Designing a minibinder for a Pelagicoccus GreA/GreB family elongation factor

The surface our binder covers is a patchwork of loops, helices and strands, with exposed prolines, leucines and a tryptophan among polar and charged groups. It belongs to the target, a GreA/GreB family elongation factor from Pelagicoccus. The binder, a helical protein of 89 residues, meets it mainly through helix 3 and the residues just beyond.

Target sequence: MKQNPSIYLSKSDHEALSLLLRAIKHPQGTALKLKEEISRAIVLGDSQVPTDSVGLNSSVHLEDLDLNEVETYELTMPSRANPDFNRVSILAPLGVALLGVRAGEDFMWRTPGGLRRLRVVSVTRESKSSKVHGPYSLTQ

Starting binder: SEEEEIQEVLEEQLEEIEEEGIVPDDVSPATLREFLYFTIKHLFKLKREIEEGKITKEQAFEKAQKYFMKYFPDSQLELMKRLFKKVIG

Predicted starting complex, target first:
Amino acid sequence: MKQNPSIYLSKSDHEALSLLLRAIKHPQGTALKLKEEISRAIVLGDSQVPTDSVGLNSSVHLEDLDLNEVETYELTMPSRANPDFNRVSILAPLGVALLGVRAGEDFMWRTPGGLRRLRVVSVTRESKSSKVHGPYSLTQ
Amino acid sequence: SEEEEIQEVLEEQLEEIEEEGIVPDDVSPATLREFLYFTIKHLFKLKREIEEGKITKEQAFEKAQKYFMKYFPDSQLELMKRLFKKVIG
């Protein structure tokens, strides 16, 4: 019996995805797959997760090896999904399949038209370094 | 205009979904509206391709499913099929 290797997941991504999944009373399909994947993920600090691993808000160059076509997608929370900008929901079949894949890795993706061979060519992770803000905030 | 037709179908479908109570539990109202909008927009594109003789209705359904699987949760698949029937027949 072959087991899928656990993915690396940043602490911020793990927390965000856990909150998303807690809002779903009866996860099925891709939501269940996502829940299972993050429950066994190796959680690392945000600066310690491999930079070539797909995470939330990563930009991903994805090659279809059968067609020799490359497209760029952004993996996003469902509320940010937008086909006009190739923003893929983490709850979409493609989105769940991308999470935690490393640059240079191949994976299979099942579609109605058959099994597709895909490769993550490159990953650009979202920067977690905060923007520089003024040091003062007046609240009262 | 096509955008006006998209908005009319969108608002009609939002009303029907609310009346029928068929919102998947992994979908917020904002996410549902965006799903309907983009799906309806894509279906109008496919409808034009059918009318131009570029694809069949069966081919349009396969294209709609592939588009759906890239962007939206599979909990919304039945809504996609319903929209396909509404827009394309």

All structures and outcomes here are computed, and none is confirmed by experiment. Mutations are always in the binder, and each mutant is compared with the parent sequence, meaning the best design up to that point.

1. We begin in helix 2, where Glu34 grazes target Ser79 and Ala81 and Phe35 has no consistent partner on the target. Does p.Glu34Lys/p.Phe35Gln improve binding? Prediction: yes. Lys34 hydrogen-bonds to the backbone of target Ser79, and Gln35 brushes target Pro78. Farther off, binder Lys66 now meets target Trp109, and binder Asp74 meets target Pro93. This mutant cannot tell us which mutation matters, and both enter the parent sequence.

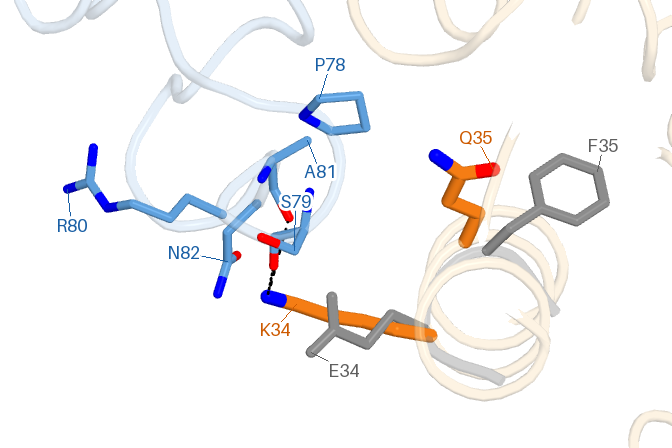
The site of p.Glu34Lys/p.Phe35Gln, with old side chains gray, new ones orange, and target residues, including Pro78, Ser79 and Ala81, blue. These views use one predicted model apiece and draw its polar contacts as dashes; some don't hold up in repeat predictions, and the text doesn't count them.

2. Tyr71, in helix 3, nestles among target Tyr73, Pro83, Asn86, Arg87 and Val88. It hydrogen-bonds to that asparagine, and its backbone pairs with that of target Ser89. After p.Tyr71Gln, how well does this binder bind? Prediction: probably far less well than before. The glutamine cannot be placed reliably, so we have no new contacts to read. A flexible polar side chain presumably makes a poor substitute for so well surrounded a ring. We keep tyrosine.

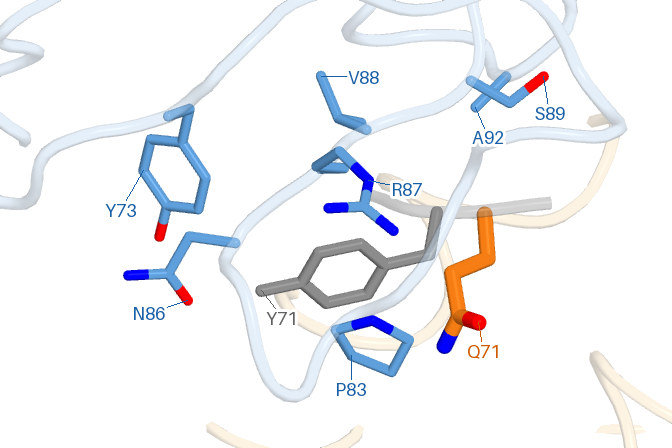
The p.Tyr71Gln mutation among target Tyr73, Pro83, Asn86, Arg87 and Val88.

3. Tyr67 in helix 3 and Phe72 in the following loop both lean on target Pro83. Weaker or stronger: the binder with p.Tyr67Val/p.Phe72Leu? Prediction: weaker. Val67 makes no lasting contact, Leu72 only skims target Leu91, Ala92 and Pro93, and binder Tyr71 loses its hydrogen bond to target Asn86. Uncovering the proline may outweigh the contacts gained nearby, though we cannot divide the blame. Neither mutation stays.

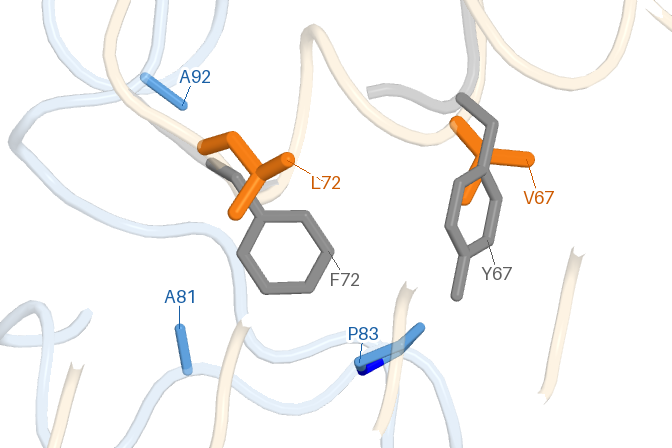
The p.Tyr67Val/p.Phe72Leu pair beside target Ala81, Pro83 and Ala92.

4. Lys66, in helix 3, lies against target Trp109, with its positive charge near that of target Arg116. Does p.Lys66Ile improve binding to the target? Prediction: yes, greatly. Ile66 settles against target Thr111 and Arg116. The likely benefit is that repulsion gives way to packing, since an uncharged side chain can lie comfortably alongside an arginine. Ile66 joins the parent sequence.

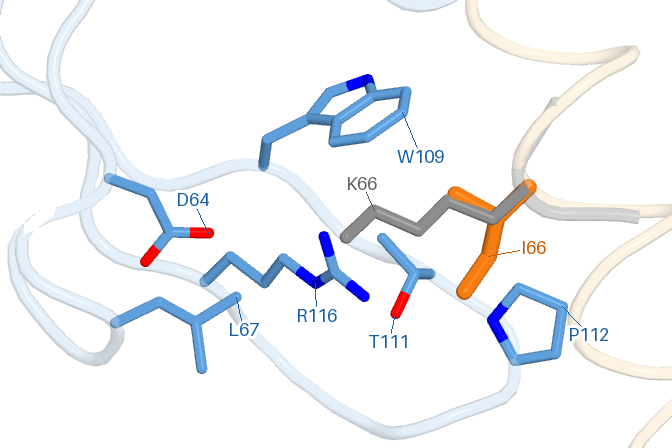
The p.Lys66Ile mutation with target Trp109, Thr111, Pro112 and Arg116.

5. Return to the binder's loop, where Phe72 now rests on target Ala81 and Pro83. After p.Phe72Arg, how well does this binder bind? Prediction: probably less well than before. Arg72 makes only glancing contact with target Leu91, Ala92 and Pro93. Binder Lys70 leaves target Leu94, and binder Tyr71 loses its hydrogen bond to target Asn86. A long, charged side chain may be unwelcome beside this nonpolar patch, and it is not retained.

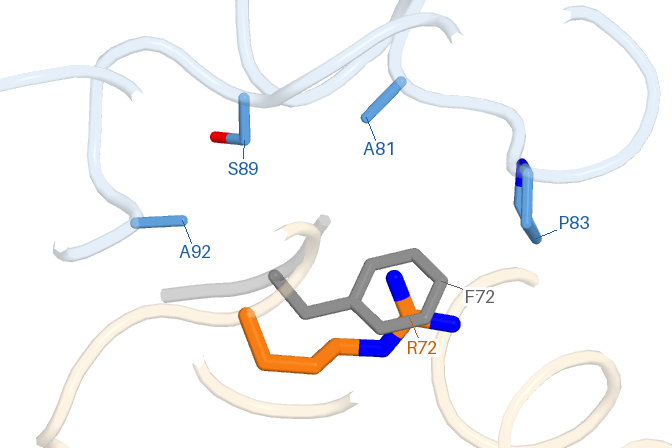
The p.Phe72Arg mutation near target Ala81, Pro83, Ser89 and Ala92.

6. Next in that loop, binder Pro73 sits against target Leu91. Weaker or stronger: the binder with p.Pro73Phe? Prediction: much weaker. Phe73 reaches the same leucine, while binder Asp25 loses a hydrogen bond to the backbone of target Lys25. The contacts hardly explain so large a drop. Proline restricts the backbone, so perhaps its job is to shape the turn into helix 4. The proline stays.

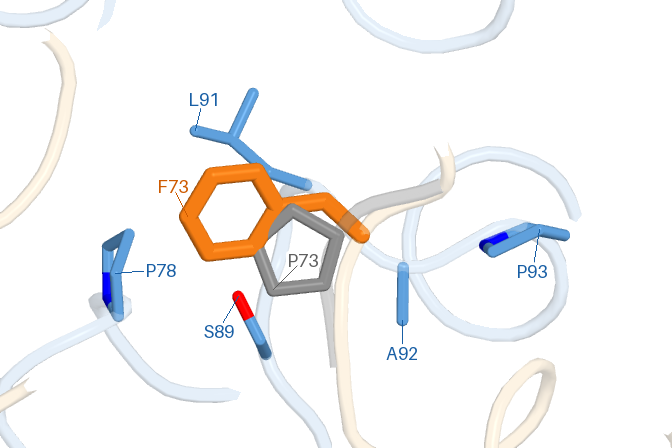
The p.Pro73Phe mutation beside target Leu91, Ala92 and Pro93.

7. Lys41, in helix 2, just reaches target Asp84. Binder Tyr67 covers target Pro83, and binder Tyr71 fills its niche by target Asn86, Arg87 and Val88. Does p.Lys41Glu/p.Tyr67Leu/p.Tyr71Gln improve binding? Prediction: no, it makes binding worse. Glu41 brings a like charge toward target Asp84, although binder Lys45 forms a salt bridge there. Leu67 and Gln71 both touch target Pro83, and Gln71 hydrogen-bonds to the backbone of target Arg87. Mutant 2 makes the glutamine a suspect, and repulsion may contribute. All three are dropped.

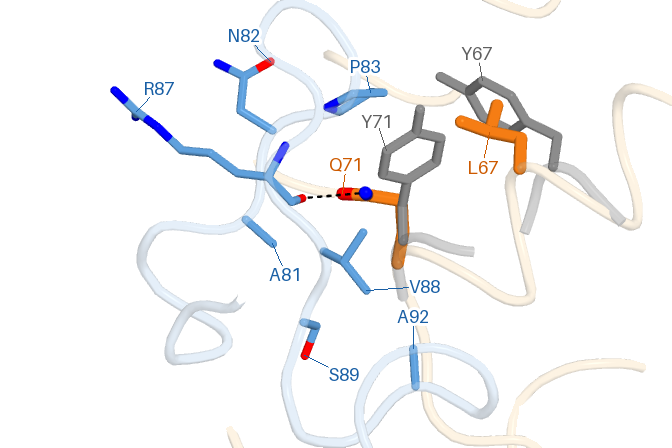
The p.Tyr67Leu/p.Tyr71Gln mutations with target Pro83, Arg87 and Val88.

8. Now take Tyr67 alone, its ring lying on target Pro83. After p.Tyr67His, how well does this binder bind? Prediction: probably about as well as before. His67 keeps the same contact. Flat aromatic rings pair well with proline, and the smaller ring appears to be enough. With nothing gained, the parent sequence is unchanged.

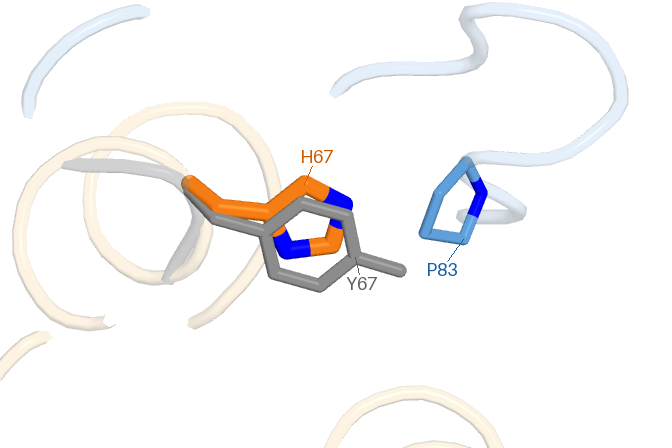
The p.Tyr67His mutation next to target Pro83.

9. In helix 2, Lys34 donates a hydrogen bond to the backbone of target Ser79. Weaker or stronger: the binder with the reversal p.Lys34Glu? Prediction: neither. Glu34 merely grazes that serine, so the bond seems worth little, perhaps because water competes for it. This points to p.Phe35Gln as the likelier source of the gain in mutant 1. The parent sequence keeps lysine.

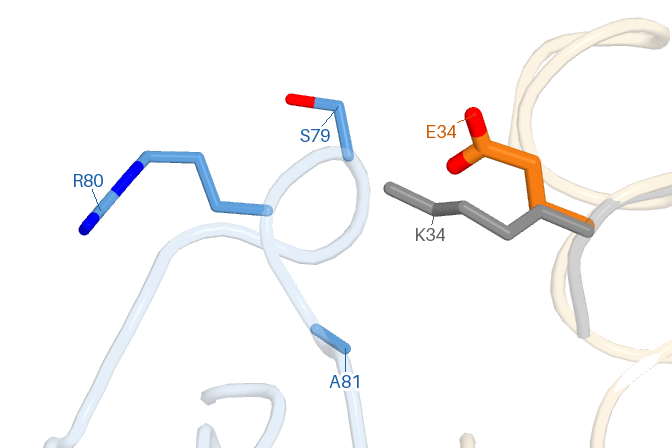
The p.Lys34Glu mutation alongside target Ser79, Arg80 and Ala81.

10. Phe38, in helix 2, presses on target Asn82 and Pro83. In helix 3, Glu62 skims target Pro112 and Gly113, and Ile66 lies against target Thr111 and Arg116. Does p.Phe38Ser/p.Glu62Thr/p.Ile66Ser improve binding? Prediction: no, it makes binding far worse. Ser38 holds only target Pro83, while Thr62 and Ser66 scarcely reach target Gly113 and Pro112, respectively. Exchanging two hydrophobic side chains for serines probably gives up too much buried surface, though their effects are not separated. None is kept.

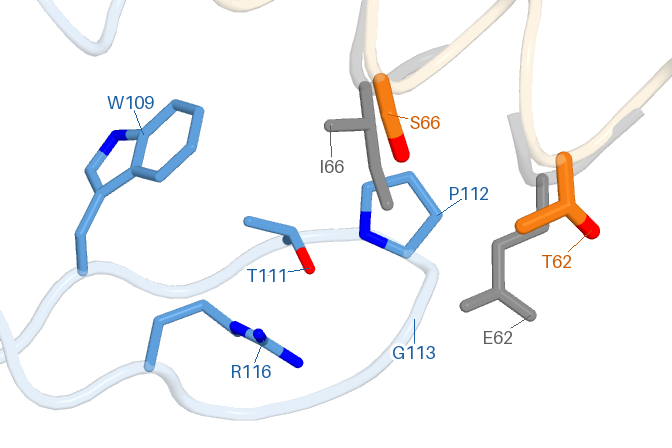
The p.Glu62Thr/p.Ile66Ser mutations with target Thr111, Pro112, Gly113 and Arg116.

11. Met69, in helix 3, fits among target Pro93, Trp109 and Pro112, its backbone hydrogen-bonded to that of target Leu94. Asp74, in helix 4, hydrogen-bonds to both the side chain and backbone of target Thr30. After p.Met69Ala/p.Asp74His, how well does this binder bind? Prediction: probably much less well. Ala69 preserves the backbone bond but no longer reaches target Pro112, and His74 forfeits the bonds to target Thr30. Either loss could be costly, and the parent sequence stands.

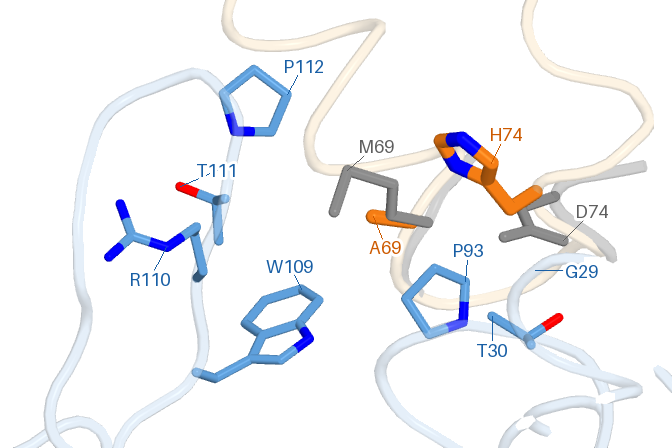
The p.Met69Ala/p.Asp74His pair with target Thr30, Pro93, Trp109 and Pro112.

12. Recall that binder Lys34 bonds to target Ser79, binder Tyr67 covers target Pro83, and binder Phe72 rests on target Ala81 and Pro83. Weaker or stronger: the binder with p.Lys34Glu/p.Tyr67His/p.Phe72Ala? Prediction: stronger. Glu34 grazes the serine, His67 holds the proline, and Ala72 lightly touches target Leu91, Ala92 and Pro93. Binder Val27, Met69 and Lys70 gain packing against target Pro78, Thr111 and Tyr73, respectively, while binder Tyr71 lets go of target Tyr73 and Asn86. The first two mutations are each neutral alone, which suggests a role for alanine, at least in this combination. Leucine and arginine at 72 make the same light contacts in mutants that fare worse, so perhaps smallness lets the neighbours settle. All three enter the parent sequence.

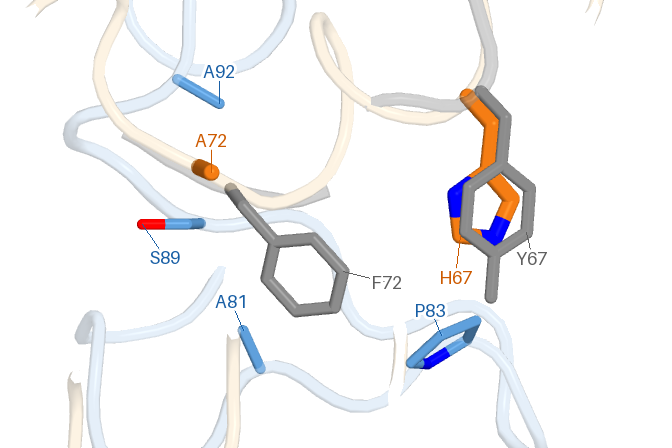
The p.Tyr67His/p.Phe72Ala mutations near target Ala81, Pro83, Ser89 and Ala92.

13. In this parent sequence, Ile66 lies against target Trp109. Does p.Ile66Phe improve binding to the target? Prediction: no, it makes binding worse. Phe66 keeps the tryptophan and adds target Thr111 and Arg116, so the contacts alone do not explain the result. The bulkier ring may fit awkwardly even while touching more. Isoleucine remains.

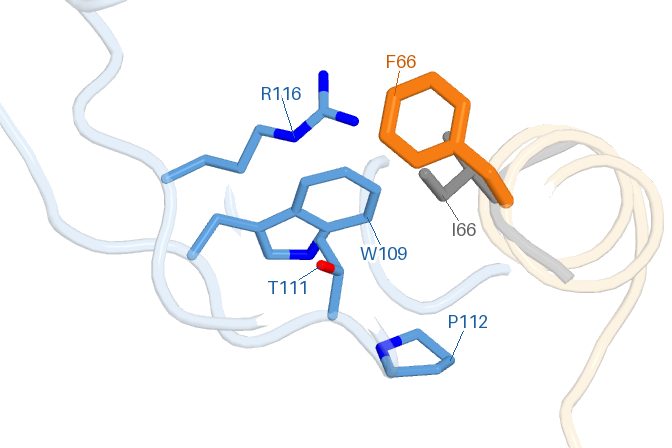
The p.Ile66Phe mutation among target Trp109, Thr111, Pro112 and Arg116.

14. Binder Tyr71 now sits against target Asn82, Pro83, Arg87 and Val88, without its earlier side-chain hydrogen bond. After p.Tyr71Leu, how well does this binder bind? Prediction: probably about as well as before. Leu71 retains only target Pro83. Set beside the glutamine mutants, this suggests that hydrophobic bulk matters more than the hydroxyl, although the parent sequences differ. We carry tyrosine forward.

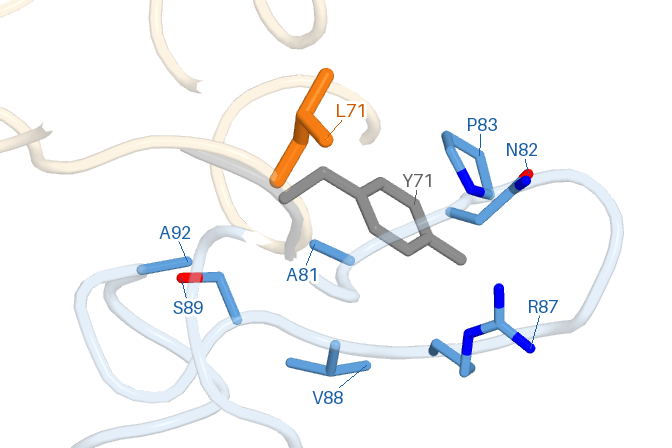
The p.Tyr71Leu mutation with target Asn82, Pro83, Arg87 and Val88.

15. Lys70, in helix 3, stretches along target Tyr73 and Leu94, hydrogen-bonds to that tyrosine, and pairs backbones with target Ser89. Weaker or stronger: the binder with p.Lys70Ile? Prediction: weaker. Ile70 preserves the packing but loses the hydrogen bonds, though binder Tyr71 regains its bond to target Asn86. Unlike the lysine once at 66, this one apparently has a suitable partner for its polar tip, and it stays.

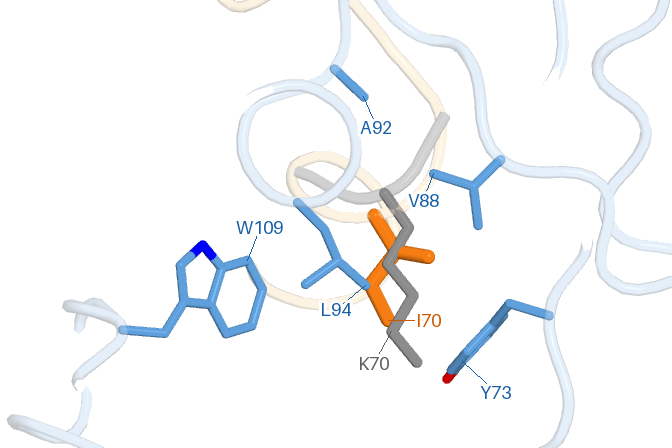
The p.Lys70Ile mutation beside target Tyr73, Val88 and Leu94.

16. Phe68 also belongs to helix 3 but has no persistent contact with the target. Does p.Phe68Val improve binding? Prediction: yes. Val68 only brushes target Ala92. Elsewhere, binder Gln35 gains a hydrogen bond to the backbone of target Pro78, and binder Met69 leaves target Thr111. The benefit is probably indirect, perhaps through a shift in how the binder's helices sit together. Val68 joins the parent sequence.

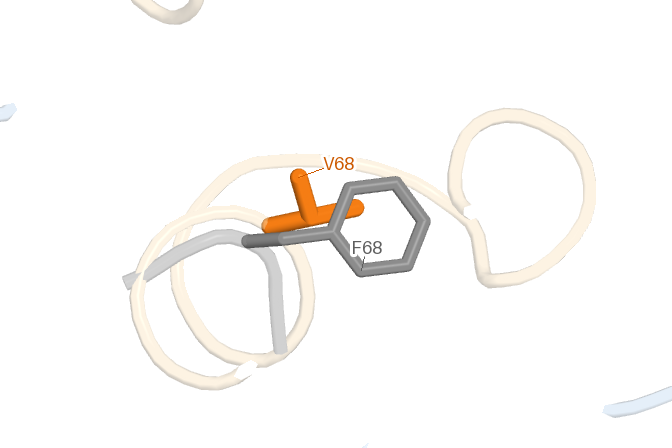
The p.Phe68Val mutation, with no target residue near enough to be drawn.

17. Binder Asp26, in a loop, touches target Ile24, and binder Phe38 covers target Asn82 and Pro83. Binder Asp74 lies against target Gly29 and hydrogen-bonds to target Thr30. After p.Asp26Ala/p.Phe38Asp/p.Asp74Thr, how well does this binder bind? Prediction: probably far less well. Ala26 falls out of contact, Asp38 keeps only target Pro83, and Thr74 meets target Pro93 in place of its former partners. The new bond from binder Gln35 also disappears. Mutants 10 and 11 cast suspicion on positions 38 and 74, but neither is isolated. These mutations are discarded.

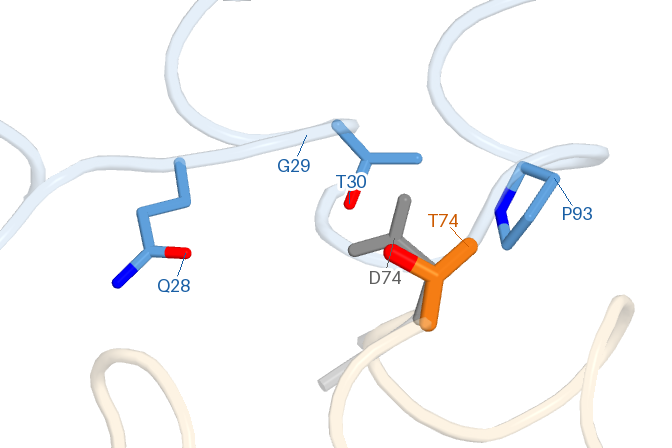
The p.Asp74Thr mutation with target Gln28, Gly29, Thr30 and Pro93.

The best design overall is mutant 16, which differs from the start by p.Phe35Gln/p.Lys66Ile/p.Tyr67His/p.Phe68Val/p.Phe72Ala. It is predicted to bind far better than the starting binder, and its interface is modelled with confidence.

Final binder: SEEEEIQEVLEEQLEEIEEEGIVPDDVSPATLREQLYFTIKHLFKLKREIEEGKITKEQAFEKAQIHVMKYAPDSQLELMKRLFKKVIG

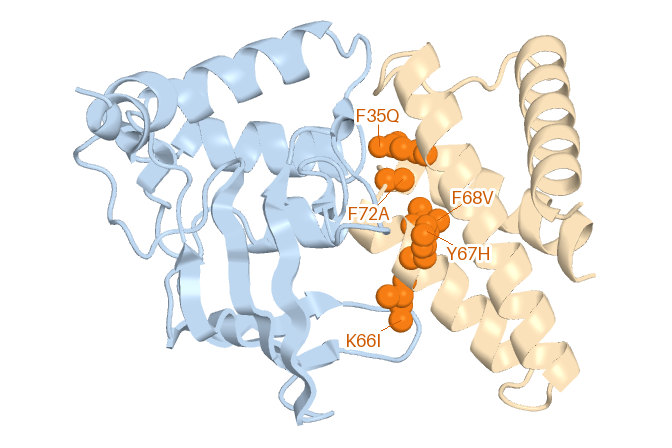
The whole final complex, with the target pale blue, the binder pale orange, and side chains that differ from the start as orange spheres.

So what does this target want from a binder? Along helix 3, the predictions favor a medium-sized hydrophobic side chain at 66, beside target Trp109, with isoleucine preferred to lysine or phenylalanine. They favor lysine at 70 for target Tyr73, and accept tyrosine or histidine at 67 and tyrosine or leucine at 71, around target Pro83. Smaller residues do well at binder positions 68 and 72, namely valine and alanine, the latter seen only in combination. Binder position 73 is best left as proline.

On the less direct evidence of combined mutations, the predictions also favor binder Gln35 near target Pro78, binder Phe38 over target Asn82 and Pro83, binder Met69 among target Pro93, Trp109 and Pro112, and binder Asp74 bonded to target Thr30. They disfavor positive charge beside target Arg116, glutamine at binder position 71, arginine at 72, and possibly negative charge beside target Asp84.